A tyrosine on one of the target's helices lay at the middle of the site, with a second tyrosine, an arginine and a lysine close by. The target was a bacterial DNA-binding transcriptional regulator of the MerR family, and the binder was a nanobody, numbered here sequentially along its chain. Every structure and binding effect described was computed, and none was measured.

Target: MNMKKFSDLVGLSSYTLRYYEKIGLLKHVQRNSSGHRVYSNRDIDWINFIKRLKDTGMPLEEIQKYASLRDIGAQTRADRQALLEKHREKLKQHIQQQVEHLDALEVKIDLYKSGKVS

Starting nanobody: DVQLVESGGGLVQAGGSLGLSCAASGTLSGKIIVGWYRQAPGKQREMVATSMDESSIYYADSAKGRFTISRDNAKNTVYLQMNSLKPEDTAVYYCNYGIETDDGEFDEYWGQGTQVTVSS

The two are predicted to dock like this:
Amino acid sequence: MNMKKFSDLVGLSSYTLRYYEKIGLLKHVQRNSSGHRVYSNRDIDWINFIKRLKDTGMPLEEIQKYASLRDIGAQTRADRQALLEKHREKLKQHIQQQVEHLDALEVKIDLYKSGKVS
Amino acid sequence: DVQLVESGGGLVQAGGSLGLSCAASGTLSGKIIVGWYRQAPGKQREMVATSMDESSIYYADSAKGRFTISRDNAKNTVYLQMNSLKPEDTAVYYCNYGIETDDGEFDEYWGQGTQVTVSS
Repeated sequence: MNMKKFSDLVGLSSYTLRYYEKIGLLKHVQRNSSGHRVYSNRDIDWINFIKRLKDTGMPLEEIQKYASLRDIGAQTRADRQALLEKHREKLKQHIQQQVEHLDALEVKIDLYKSGKVS
Repeated sequence: DVQLVESGGGLVQAGGSLGLSCAASGTLSGKIIVGWYRQAPGKQREMVATSMDESSIYYADSAKGRFTISRDNAKNTVYLQMNSLKPEDTAVYYCNYGIETDDGEFDEYWGQGTQVTVSS
């Protein structure tokens, strides 16, 4: 599929996709005989994975490290797993903090509902 | 119809600093990704820094912490501030504009390059 259709499908602008290509997050993009980019279903799966890492707060530098290791091949599986495990621990900590913030907010809302807010 | 002119290159001692600039002229329409690349003798051109916008900036490992890319949209100019220069930074430096076309592709524009030489 072409870049415009791929952009619509994955929910990222052509601008963002080109940027990802330049910084090595999106590698080995094929081109047709006219020189235009052609994307595959594997590119869809890869971009959706990257989007999840970004949405859960993984720094761009660490996503790039993961991408570089994946491009090397199977010998980097343990390193790639370690990166994701480190991210999981950070995400768990963030979730716990957000739960605590939500609890504090509920207390404040309850004060308004009971008329105890000055 | 887009032309890029680099300036600011020269000879500097190791540990010194240089500021490069890249002025763009012509019709600039669409979204623009800017970047700096370099090519040392006998080596392939490599990316040094690239920017989609002020919040989306990437540096190659060799440039992190020493180089800063910025741009002035009013002047259509892109900058590369290079600090703590090393002899291995010696190269011809090129600016690059990737300008989005109507079909969602990008046209790539390159300057002629500016020489940076870092002596020990």

Each step placed mutations in the incumbent, the best nanobody so far, and was judged against it.

The first step paired F106H and E108T in CDR3. F106 had rested against the target's M3, S14, Y15 and R18, while E108 formed salt bridges with its R18 and K22. The predicted effect was strongly negative, and no reliable pose emerged. Losing an acid beside basic residues was a plausible cause, though the histidine may have contributed.

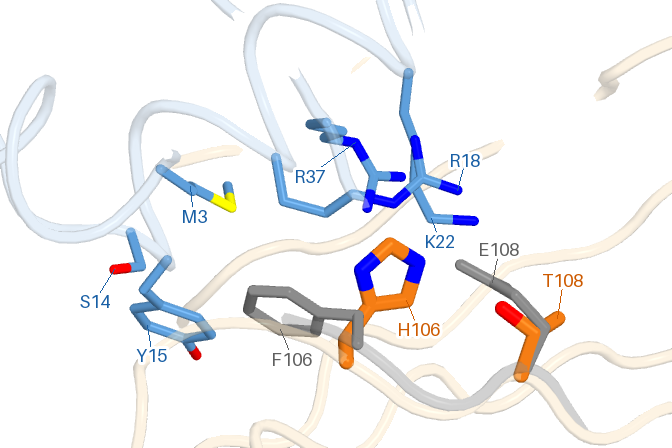
F106H and E108T overlaid on the incumbent's pose near target Y15, R18 and K22, with old side chains gray, new ones orange and target residues blue. These views use one predicted model apiece and draw its polar contacts as dashes; a bond that most other predictions lack is treated as absent in the text.

Next came Y58F in CDR2 and G104F in CDR3. Y58 had touched the target's I23 and Q64, and G104 only grazed its M3 and S14. The pair came out ahead in the prediction and became the incumbent. F58 added the target's L60 and E61 to its contacts, and F104 reached its K4. A ring without a hydroxyl may have suited the hydrophobic I23 and L60, but neither mutation was tested alone.

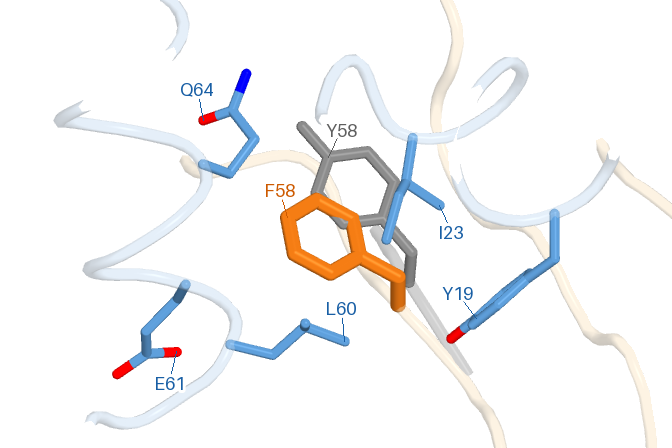
Y58F with target Y19, I23, L60, E61 and Q64.

Step three combined I33T, I57R, F58L and E105M. I33, in CDR1, had lain against the target's Y15, R18 and Y19, I57 brushed Y19, F58 covered the I23 patch, and E105 held the loop at H36 and R37. Computed binding went down sharply, leaving no credible pose. Hydrophobic packing and a salt bridge to target R37 were probably given up together.

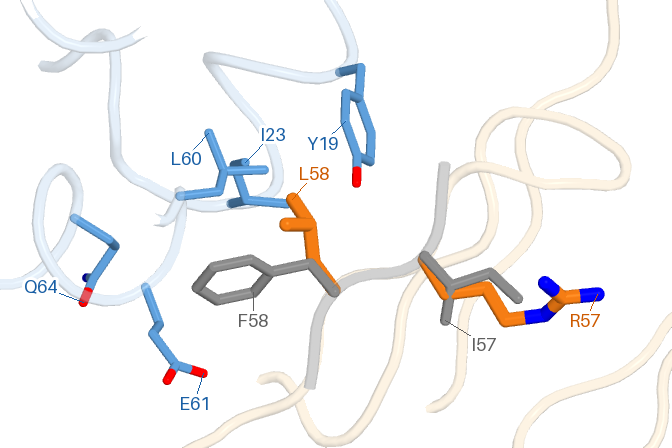
F58L and I57R overlaid on the incumbent's pose near target Y19, I23 and Q64.

In step four, I32F replaced a residue whose backbone hydrogen-bonded to target Y15, and G98D filled a CDR3 position with no steady contact. The modelled interaction got stronger, and both were kept. F32 hardly touched Y15, whereas D98 formed salt bridges with the target's R18 and K22. Charge complementarity seemed the likelier explanation.

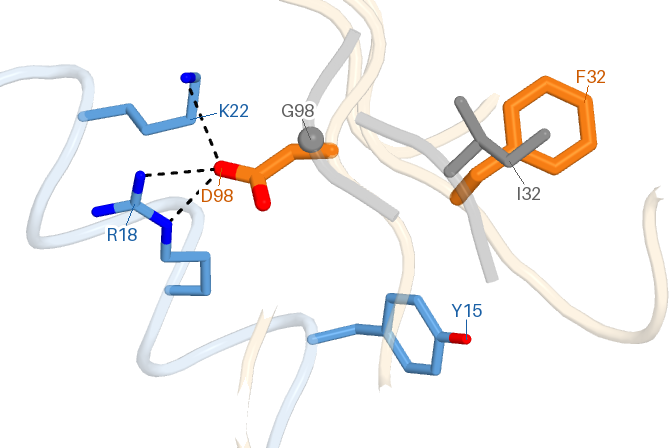
G98D and I32F with target Y15, R18 and K22.

F32I, S56R, F58N and F104D followed. On the target, F32 had skimmed Y15, S56 touched Y19, F58 spanned Y19 and the I23 patch, and F104 met K4. Computed binding was essentially unchanged, so the incumbent stayed. R56 and D104 kept the same partners, while N58 touched less but hydrogen-bonded to target Q64. The backbones of I32 and M52 regained bonds to target Y15, perhaps offsetting the lost ring at 58.

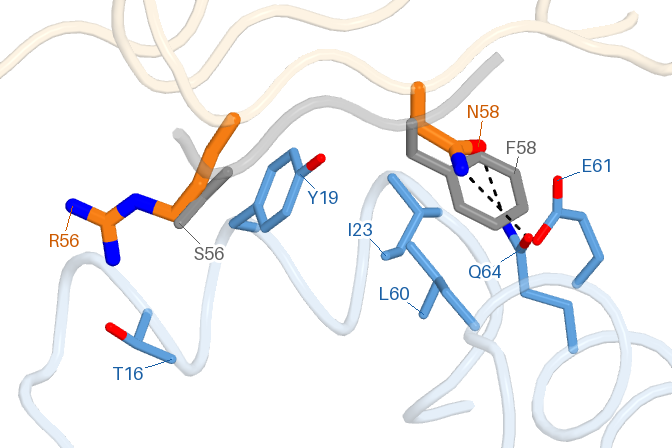
F58N and S56R with target Y19, I23 and Q64.

Step six brought S56E, D98V, D103Q and E105A. S56 had touched target Y19, D98 paired with its R18 and K22, D103 grazed its H36, and E105 paired with its R37. The variant came out far behind in the prediction. It adopted a different pose, with E56 against the target's L12, Y20 and K54, V98 on its Y19, and neither Q103 nor A105 in steady contact. Removing the CDR3 acids probably released the original orientation.

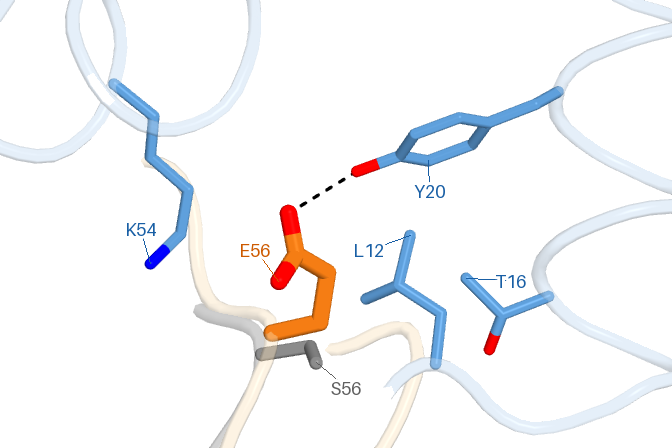
S56E with target L12, T16, Y20 and K54, the old binder overlaid on the new pose.

I33V and F58R then altered the residue lying across the target's Y15, R18, Y19 and K22, and the ring on its I23 patch. Together they were predicted to diminish binding greatly. The shorter V33 no longer reached target Y15, and R58 lost Y19 and L60 despite hydrogen-bonding to Q64. That bond apparently could not repay the lost packing.

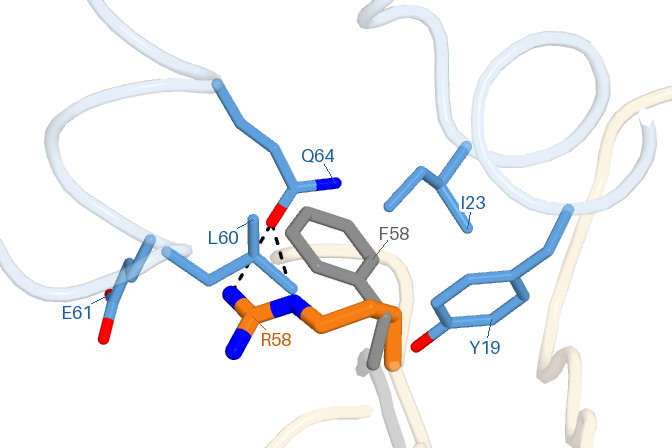
F58R with target Y19, I23, L60, E61 and Q64.

Step eight tried K31R and F58L. K31, in CDR1, had packed against target Y15 and bonded to it through the backbone, and F58 reached from target Y19 to Q64. The modelled interaction got weaker. R31 kept only the packing, and L58 touched just the target's I23 and E61. Although backbone bonds formed elsewhere, leucine seemed too small to stand in for the ring.

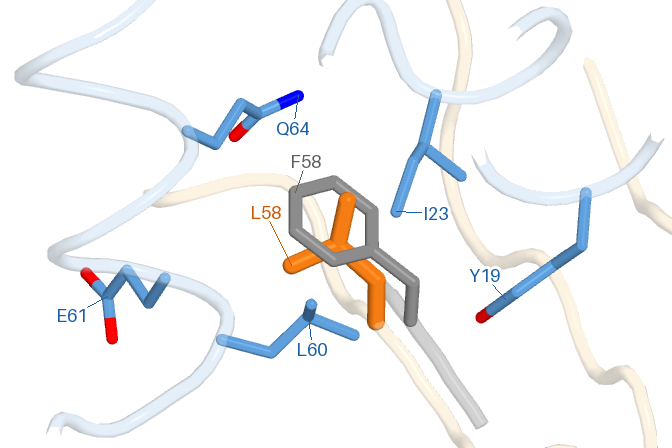
F58L with target Y19, I23, L60, E61 and Q64.

T50S and F58K both changed CDR2 residues that sat on the target's Y19 and I23. The predicted effect was negative. S50, a methyl group smaller, made only glancing contact, while K58 hydrogen-bonded to the target's Y19 and Q64 but left its L60 and E61. Again, polar bonds appeared to be a poor trade for nonpolar surface.

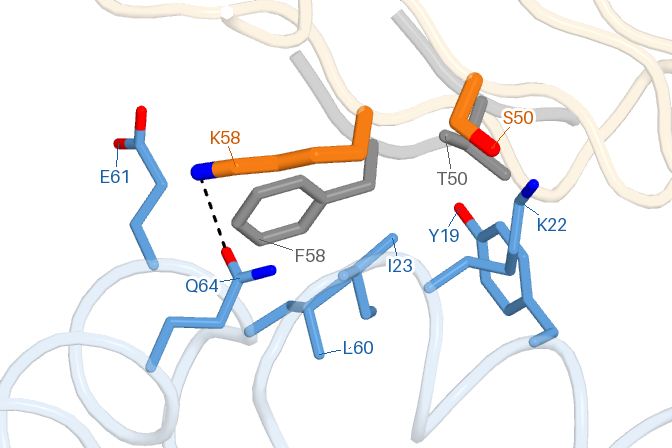
F58K and T50S with target Y19, K22, I23 and Q64.

In step ten, D98E lengthened the acid facing target R18 and K22, and F104Q replaced the ring on target K4. The prediction was about level, and the incumbent remained. E98 preserved the salt bridges and Q104 still touched K4, suggesting that charge mattered more than length at 98 and that the ring at 104 was dispensable.

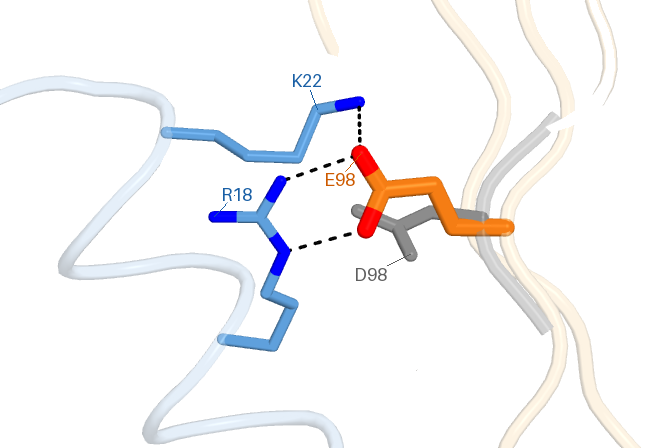
D98E with target R18 and K22.

F32I, N96L, F104G and F106G came next. On the target, F32 had grazed Y15, N96 hydrogen-bonded to K22, F104 touched K4, and F106 covered M3, S14, Y15 and R18. Computed binding went up, making this the incumbent. I32 and G106 made little contact, L96 packed against target K22, and the backbones of G104 and E105 gained bonds to target R18 and R37, respectively. The glycines may have let CDR3 settle closer, though no mutation was isolated.

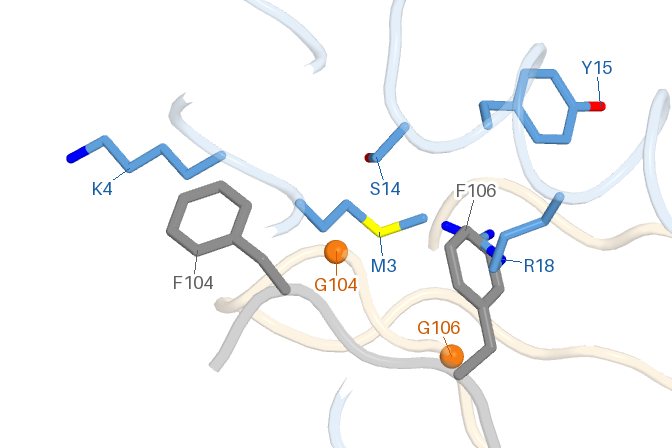
F106G and F104G with target M3, K4, S14, Y15 and R18.

Step twelve introduced K31I, where lysine had rested on target Y15, and D98W, where aspartate paired with target R18 and K22. The modelled interaction became much weaker, with no dependable pose. Tryptophan could not supply those salt bridges and may also have crowded the site.

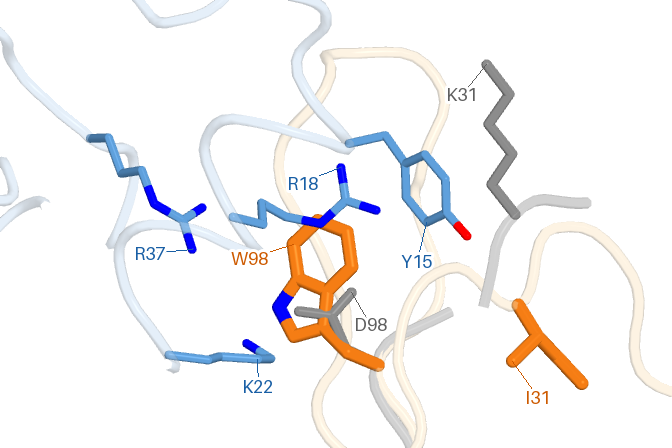
D98W and K31I overlaid on the incumbent's pose near target Y15, R18 and K22.

L96Y, D98N, E100Y and G106R all fell in CDR3. L96 had touched target K22, D98 paired with K22 and R18, and E100 and G106 brushed R18. The set was predicted to diminish binding severely and could not be placed with confidence. Removing acids and adding an arginine probably set the loop against this positive surface.

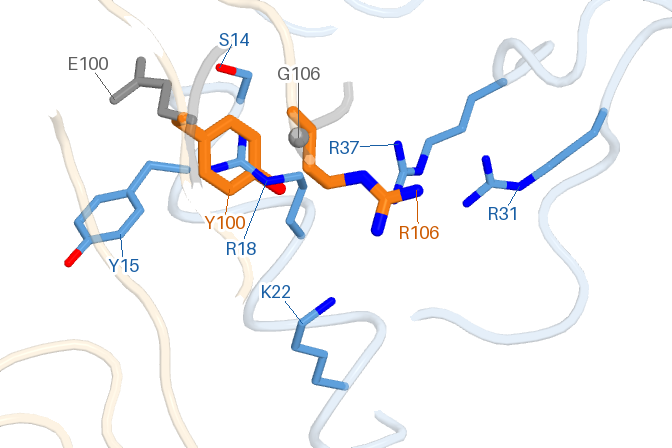
E100Y and G106R overlaid on the incumbent's pose near target S14, Y15, R18 and K22.

Step fourteen made F58N, at the ring on the target's I23 patch, and G106F, at a glycine grazing its R18. This pair came out behind in the prediction. N58 bonded to target Q64 but lost L60 and E61. F106 regained the target's S14, Y15 and R18, yet the new backbone bonds from G104 and E105 vanished, consistent with a bulky residue displacing the loop.

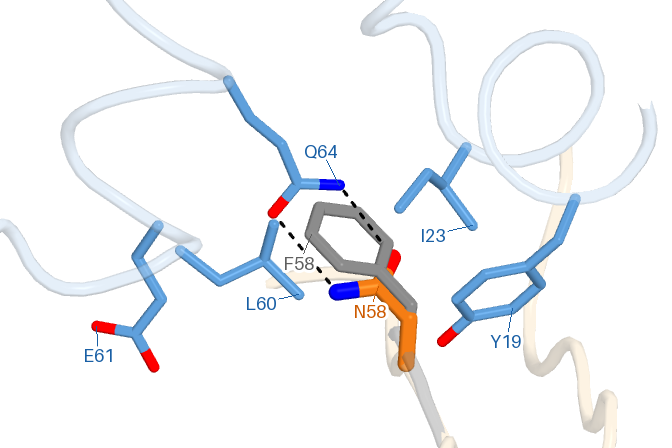
F58N with target Y19, I23, L60, E61 and Q64.

K31R, M52K, F58N and E105D were then combined. On the target, K31 had touched Y15, M52 lay on Y15 and Y19, F58 covered the I23 patch, and E105 gripped H36 and R37. Computed binding went down steeply, and the pose became uncertain. A new charge against the tyrosines, the missing ring or a shortened acid could each have contributed.

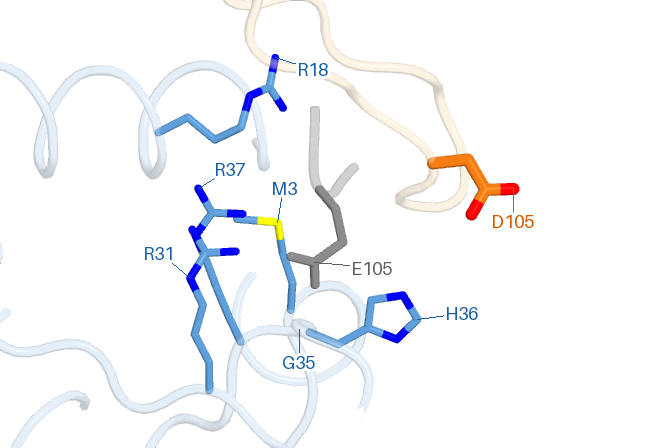
E105D overlaid on the incumbent's pose near target R31, G35, H36 and R37.

Step sixteen made I33L, S56K, D98V and G106L. On the target, I33 had spanned Y15, R18, Y19 and K22, S56 touched Y19, D98 paired with R18 and K22, and G106 skimmed R18. The predicted effect was heavily negative, with no trustworthy pose. Every variant that lost the acid at 98 had fared similarly, though always alongside other mutations.

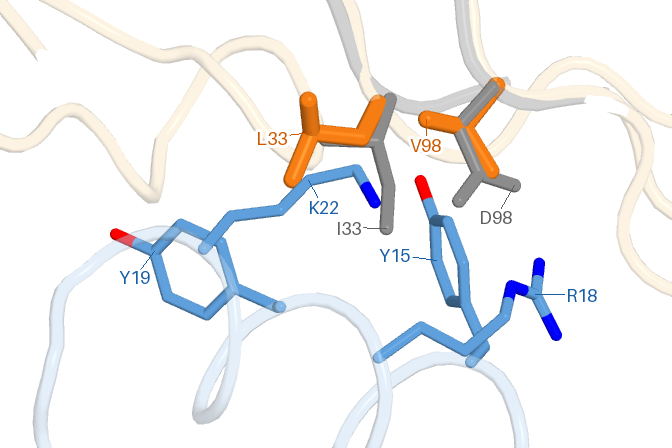
I33L and D98V overlaid on the incumbent's pose near target Y15, R18, Y19 and K22.

The best design overall came from step eleven and differed from the start by Y58F, N96L, G98D and F106G. It came out far ahead of the start in the prediction, with a confidently modelled interface.

Final nanobody: DVQLVESGGGLVQAGGSLGLSCAASGTLSGKIIVGWYRQAPGKQREMVATSMDESSIFYADSAKGRFTISRDNAKNTVYLQMNSLKPEDTAVYYCLYDIETDDGEGDEYWGQGTQVTVSS

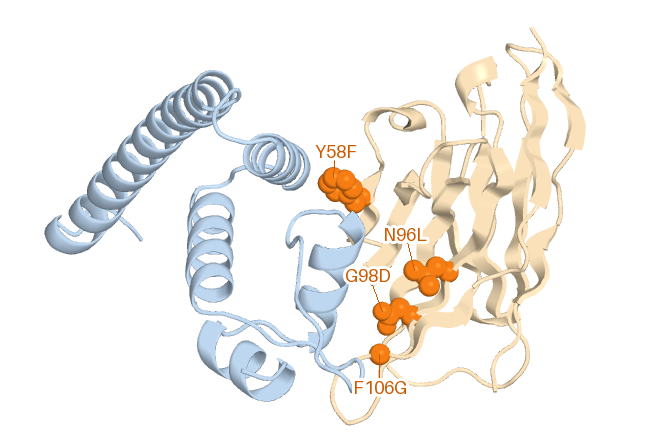
The whole final complex, with the target pale blue, the binder pale orange and side chains that differ from the start as orange spheres.

Against this target, the predictions favored hydrophobic packing flanked by acids. The nanobody's I33, M52 and T50 covered the target's Y15 and Y19, and phenylalanine at 58 best suited its I23, L60, E61 and Q64, with framework K64 forming a salt bridge to target E61. In CDR3, they favored aspartate or glutamate at 98 for target R18 and K22, E105 for target R37, and E108 and L96 beside target K22. Glycines at 104 and 106 accompanied backbone bonding to the target. The predictions generally disfavored neutralizing those acids, adding positive charge near R18, shrinking the packing residues, or trading the ring at 58 for a smaller or charged side chain, although these lessons all came from mutations made in combination.